The target is archaeal prefoldin subunit beta: MNMSEETKNSLREFQEYQQQLRMILTQKTQLEMRLAETKKALEEISQHNPSEVYKIVGQIMLKTDSEKAKKGLDDEAEMIDVRLKSLKKQESSINDKLKSIQEKLEGSFKPPEQGGAQ

The starting nanobody, numbered sequentially along its chain, is: EVQLQASGGGLVQAGGSLRLSCAASGSVSSFLWWAWYRQSPGKERELVAKSTPLSKDYADSVKGRFTISNDAAKNTVDLQMNSLKPEDTAVYYCNAMVILESGGDISAQDVWGQGTQVTVSS

A model of the two together, with the target as the first chain:
Amino acid sequence: MNMSEETKNSLREFQEYQQQLRMILTQKTQLEMRLAETKKALEEISQHNPSEVYKIVGQIMLKTDSEKAKKGLDDEAEMIDVRLKSLKKQESSINDKLKSIQEKLEGSFKPPEQGGAQ
Amino acid sequence: EVQLQASGGGLVQAGGSLRLSCAASGSVSSFLWWAWYRQSPGKERELVAKSTPLSKDYADSVKGRFTISNDAAKNTVDLQMNSLKPEDTAVYYCNAMVILESGGDISAQDVWGQGTQVTVSS
């Protein structure tokens, strides 16, 4: 219960990095879902070979040619892949910091070693 | 104040399985770690499994048979115990190091649950 200010600051830092990690993982999940949807659309276009498709923009459906749609979907998939790689690097960096803080905090809560019998 | 409540113990035949569960109550901000310990009569309490956000560690005697898992949304930790042996007979205790935040202040508390008896018959 009675802790140094250094230990309290480490606890705050730990919580801040945990919160950042949760946000990173949420963004990763959202992008992975969007990538799966983008890849599915590309598969459907390749499989059915339509001349025209409809693109949903907000609450509007816009008619566009199939080649233009495919190029746009390819570009989006590449952008998502780049973003996912960036998020994985951020996740790794945050995990390293959390590991360091965790080890420090575990050391702070260890019982002191006692010499000799008594 | 944070309290841990353990459940799921009981009597099981060798080779069987049990799932222990431990729930935290109170205003918990987050957890530094969860752990399960056990103590057989006449022996010292030993660490069975420990879970941190980054790793899970097990006693050699239970590796491959026991699995620790936690649910952050429910503030629970479970211990799935498979292929139980008579040597696993003990009182099992859950433990957590919890982070508490109240009124702009932050602290950590080492919290222990009541023991739950696991008995494995041959």

Every structure and binding outcome here comes from computation, and none has been measured.

The first design combines L32Y, D105T, I106V and A108S. In the binder, CDR1's L32 sits against target L11, F14, L105 and F109. In CDR3, D105 pairs with target K8, I106 lies along target K8, L11 and R12, and A108 meets target L11 and F109. With these replacements, predicted binding weakens sharply. No reliable pose emerges; tyrosine and serine may be too polar for this hydrophobic patch. The starting sequence remains the parent, the best design so far.

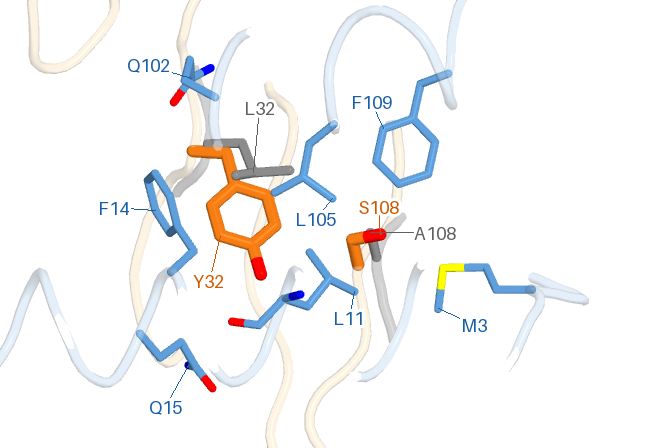
L32Y and A108S laid onto the parent's pose, with old side chains gray, new ones orange, and target residues, including L11, F14 and F109, blue. Each close-up shows one of several predicted models, with close polar atoms joined by dashes; the discussion ignores those that don't recur across predictions.

Next come K50R, E101D, I106L and A108G. Binder K50 forms a salt bridge with target E106, E101 grazes target Q15, and I106 and A108 share target L11. The variant is predicted to reduce affinity greatly. It has no dependable placement, although every charge is preserved, which suggests that side-chain shape matters somewhere in this set.

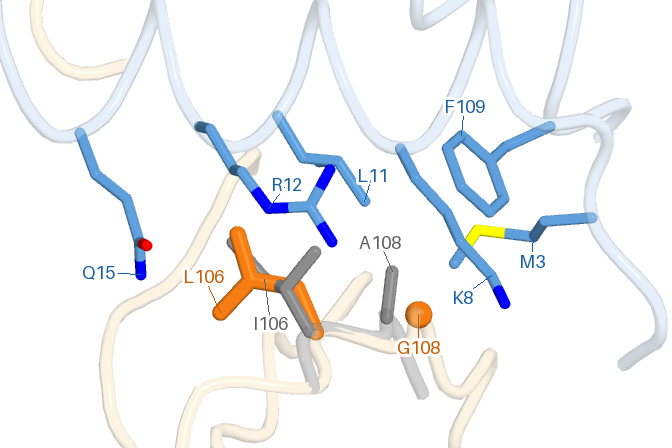
I106L and A108G with target K8, L11, R12 and F109.

S30Y, W33H, K50T and L54I alter CDR1 and CDR2. S30 hydrogen-bonds to target Q15, W33 rests on target E106 and F109, K50 pairs with that glutamate, and L54 covers target N95, L98 and K99. Swap these in and the nanobody ends up a far weaker binder in the prediction. The complex is too uncertain to read, though shrinking the tryptophan plausibly costs buried surface.

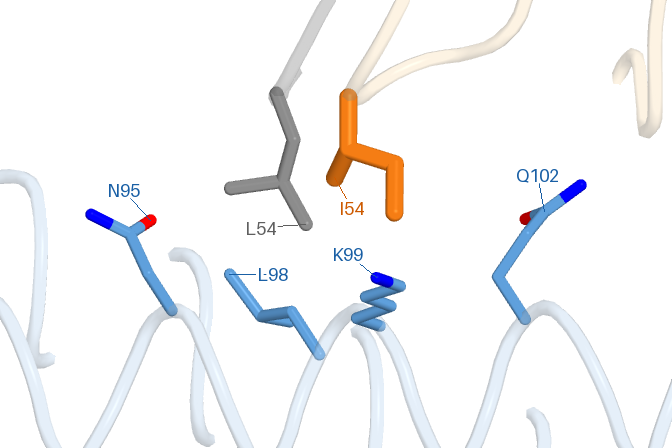
L54I beside target N95, L98, K99 and Q102.

I99S alone replaces a CDR3 isoleucine nestled against target L11, F14 and Q15. It renders the modelled binder less sticky toward the target. Serine hydrogen-bonds to Q15, but the packing disappears, as does binder S29's bond to that glutamine. A polar contact apparently cannot repay the lost hydrophobic burial.

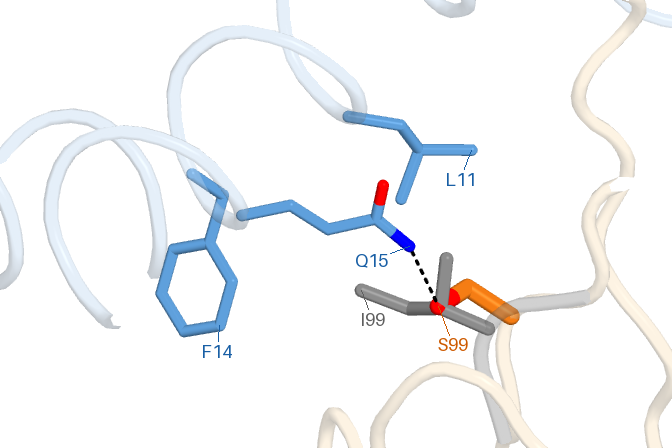
I99S with target L11, F14 and Q15.

Another design carries K50Y, I99L, E101K and I106Y. K50 supplies the bridge to target E106, while the CDR3 residues line the target helix from K8 to Q15, E101 only loosely. Should the binder carry these, its affinity is expected to fall steeply. No trustworthy pose is available to separate the charge changes from the reshaped hydrophobic side chains.

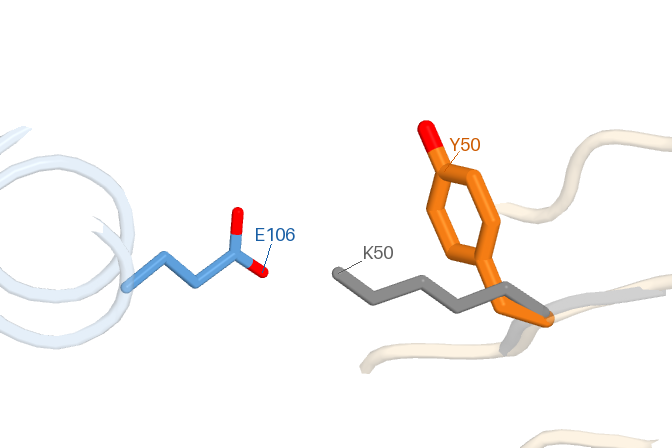
K50Y laid onto the parent's pose near target E106.

K50I, I99H, G104W and S107F change the same lysine and the isoleucine on target L11 and F14, plus G104, which skims target R12, and S107, which skims target M3 and L11. Carrying them, the binder is severely impaired in predicted binding relative to the parent. Its position is unresolved. Histidine may be too polar at 99, as serine seems to be, but the other replacements could also be responsible.

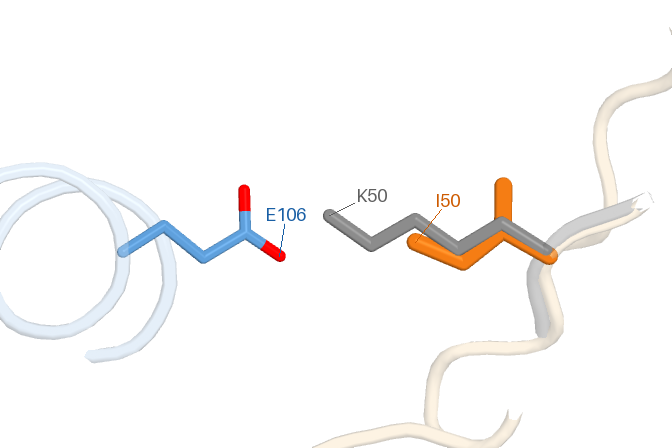
K50I superimposed on the parent's pose beside target E106.

L32V, I99F, I106K and A108L all replace residues that converge on target L11. With this set, computed binding weakens drastically. There is no credible complex to inspect; I suspect that resizing neighbouring side chains while adding a charge spoils their joint fit.

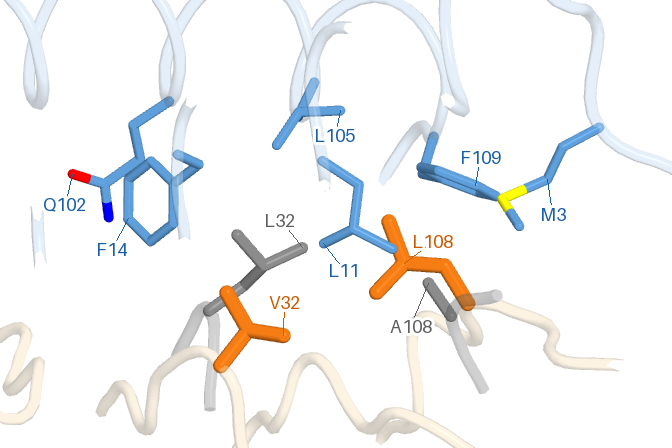
L32V and A108L among target L11, F14, L105 and F109.

T52R changes a CDR2 threonine that leans on target Q102. In the modelled complex, this is an affinity-enhancing replacement. Arginine keeps the Q102 contact and reaches target E106, packing against it and forming a salt bridge, although binder L54 leaves target L98. Its length and positive charge probably suit this acidic stretch of helix. The T52R design becomes the parent.

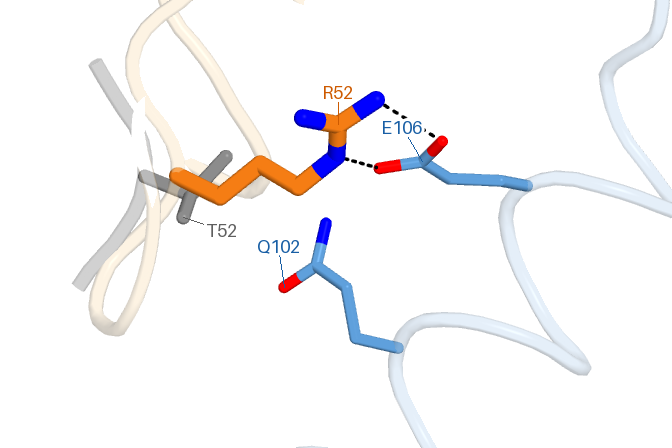
T52R with target Q102 and E106.

On that background come L32I, L54Y, I106N and S107Q. L32 contacts target F14, L105 and F109, L54 meets target N95 and K99, I106 spans target K8, L11 and R12, and S107 brushes target M3 and L11. Make these swaps and the result is a much weaker predicted binder. No convincing pose forms, and putting polar asparagine at a packing position is one plausible cause.

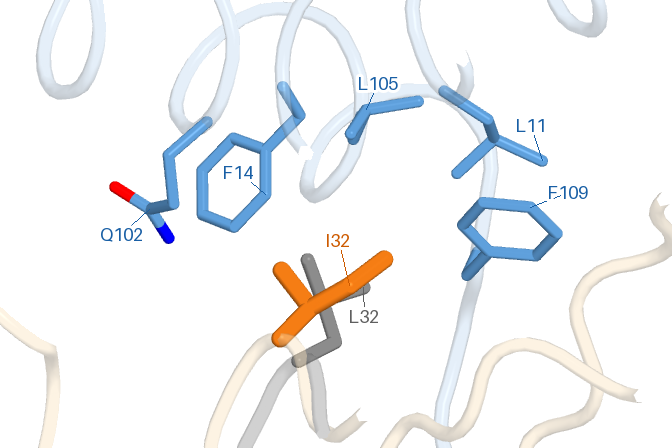
L32I facing target L11, F14, Q102, L105 and F109.

S29G, L54I, S107P and A108G affect S29's hydrogen bond to target Q15, L54's packing against target N95 and K99, the peripheral S107, and A108's contact with target F109. Together they leave the binder far less sticky in the calculation. The pose is indeterminate, but adjacent proline and glycine could well disturb the CDR3 backbone.

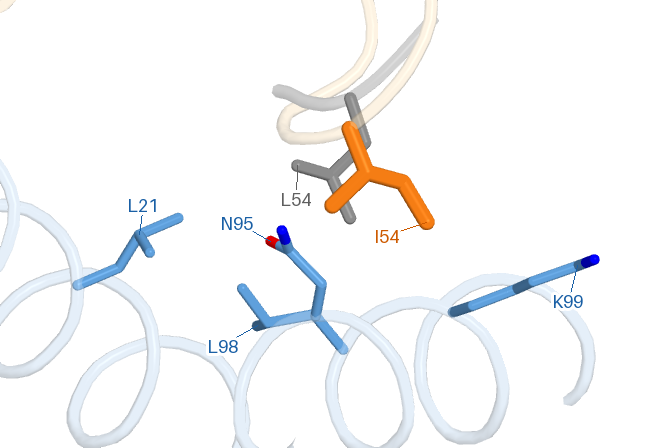
L54I near target L21, N95, L98 and K99.

S30G removes a serine side chain that hydrogen-bonds to target Q15. Should the binder carry it, predicted affinity holds about steady. Glycine hardly reaches Q15, but binder S29 gains a backbone hydrogen bond to it, which may compensate. The parent is retained.

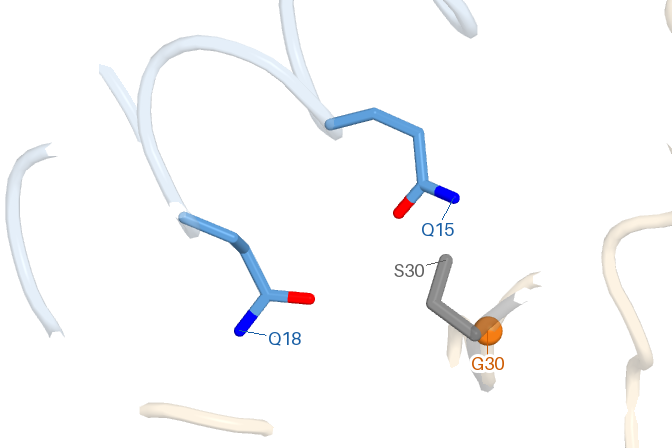
S30G beside target Q15 and Q18.

S29Y, R52Y, L54F and D105N come together. S29 bonds to target Q15, L54 touches target N95 and K99, and R52 and D105 form salt bridges with target E106 and K8, respectively. Carrying these, the binder is impaired in predicted binding. F54 adds packing on target L98 and Q102, but Y29 has no stable partner and those salt bridges vanish. Binder L32 also loses its backbone bond to Q102, and I99 leaves target F14. The losses seem to outweigh the gain.

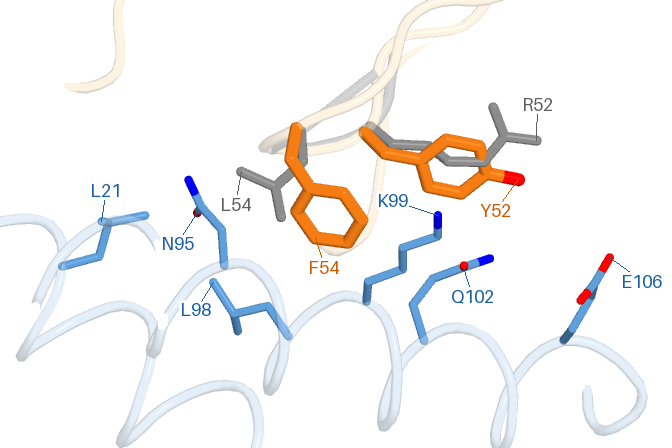
L54F and R52Y with target N95, L98, K99, Q102 and E106.

In L32F, L54F, G104S and A108S, the original L32 and A108 share target F109, L54 lies on target N95 and K99, and G104's backbone bonds to target R12. With these replacements, modelled binding weakens. Both phenylalanines pack and S104 keeps the backbone bond, but S108 makes only glancing contact. Binder K50 loses its bridge to target E106, R52 its packing there, and I99 its contact with target F14, so the larger rings may displace their neighbours.

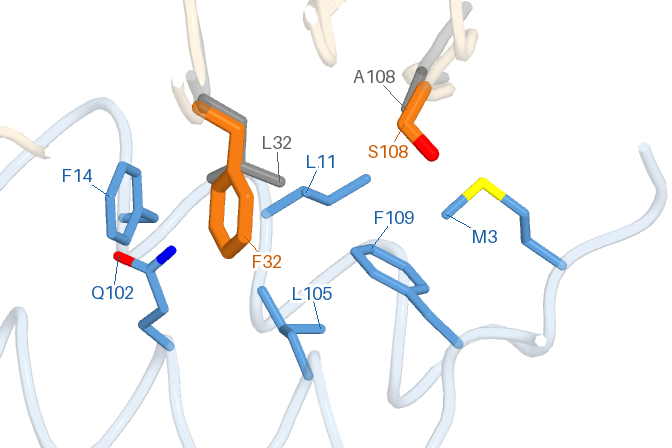
L32F and A108S with target L11, F14, Q102, L105 and F109.

A108V enlarges the alanine resting on target F109. For the computed complex, the change is essentially affinity-neutral. Valine reaches target L11 as well, so there appears to be room for a slightly larger hydrophobic group, with no clear reward. The parent keeps alanine.

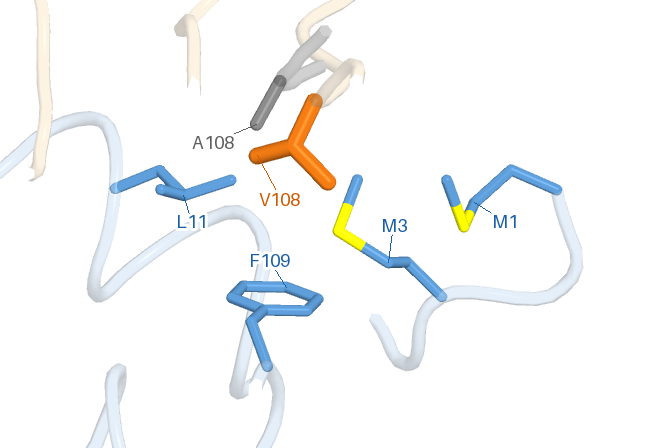
A108V near target M3, L11 and F109.

S107W puts a large ring where serine only brushes target M3 and L11. Swap it in and the nanobody is predicted to bind much like the parent. Tryptophan settles against M3, in a loop near the target's N-terminus, where contact may be worth little. It is not carried forward.

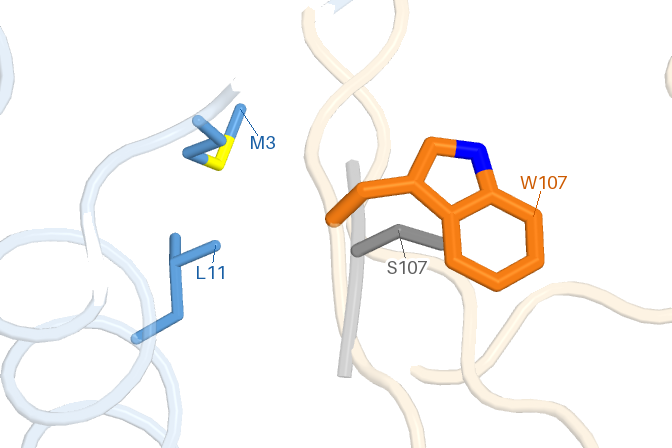
S107W with target M3 and L11.

S29A, P53A, D105E and I106L involve S29's bond to target Q15, P53's packing on target F14, and the contacts of D105 and I106 with target K8. They make the binder less sticky in the model. A53 gains a backbone bond to target Q102, but A29 cannot keep the serine's bond, E105 scarcely reaches K8, and L106 retains only target L11 and R12. The hold on K8 seems to depend on exact geometry.

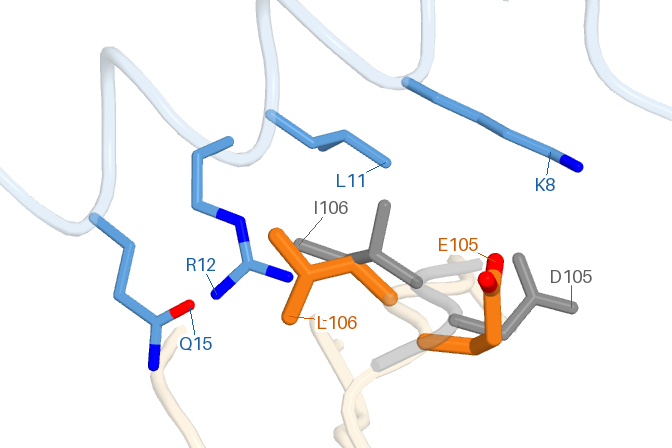
I106L and D105E along target K8, L11, R12 and Q15.

Next are S29N, F31I, K50V and S55R. S29 bonds to target Q15, F31 grazes target F14 and Q18, K50 pairs with target E106, and S55 has no consistent partner. Should the binder carry these, its affinity is predicted to rise, and this design becomes the parent. The pose shifts: N29 keeps the Q15 bond and adds a backbone bond to target R22, I31 and S30 bond to Q18, and W33 bonds to target F109's backbone. V50 just brushes target P111, R55 finds no steady contact, and L32 loses its bond to target Q102. The gain may come from this reseating as a whole, in which K50's salt bridge is evidently dispensable.

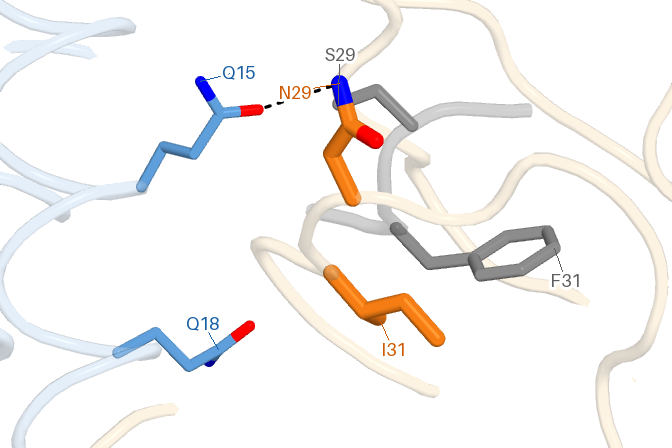
S29N and F31I beside target Q15 and Q18.

S30G, L54E, D57Y and S107E follow. In this parent, S30 contacts target Q15 and Q18, L54 lies on target N95, D96 and K99, D57 has no regular partner, and S107 skims target M3 and L11. Carrying these replacements, the binder is improved in predicted binding, and they are kept. Y57 and V50 pack against target E113, while R52 forms a salt bridge with it and hydrogen-bonds to target Q102. G30 and E107 make little contact, and E54 sits close to the like-charged target D96. Engaging the E113 loop probably outweighs that repulsion and the loss of W33's hydrogen bond.

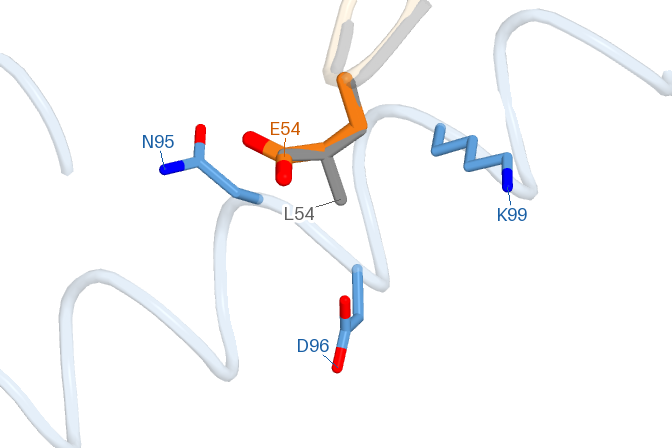
L54E with target N95, D96 and K99.

That design is the best overall and is predicted to bind far better than the start. It carries S29N, S30G, F31I, K50V, T52R, L54E, S55R, D57Y and S107E: EVQLQASGGGLVQAGGSLRLSCAASGSVNGILWWAWYRQSPGKERELVAVSRPERKYYADSVKGRFTISNDAAKNTVDLQMNSLKPEDTAVYYCNAMVILESGGDIEAQDVWGQGTQVTVSS

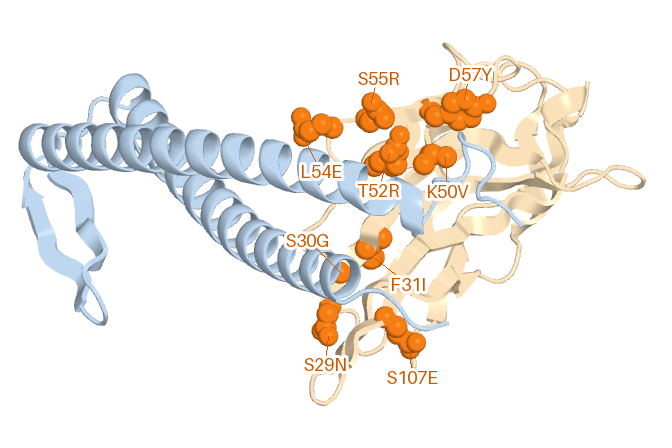
The whole final complex, with the target pale blue, the binder pale orange, and side chains that differ from the start as orange spheres.

The predictions favor a hydrophobic core of binder L32, W33, M97, I99, I106 and A108 over target L11, F14 and F109. Isoleucine does better than serine at 99, and 108 accepts alanine or valine. Beside this core they favor long, positively charged side chains in CDR2. R52, the only individually demonstrated gain, bridges target E106 and E113, and in the final model R55 also reaches target E103 and E106. Backbone bonding from binder 31 to target Q18, and packing by V50 and Y57 on target E113, accompany further gains, though only in combinations.

The models argue against making the core polar or resizing several of its residues at once, even conservatively. Extra contact at binder 107 or 108 brings no clear predicted benefit, whereas the positions around the core in CDR1 and CDR2 offer the most room for improvement.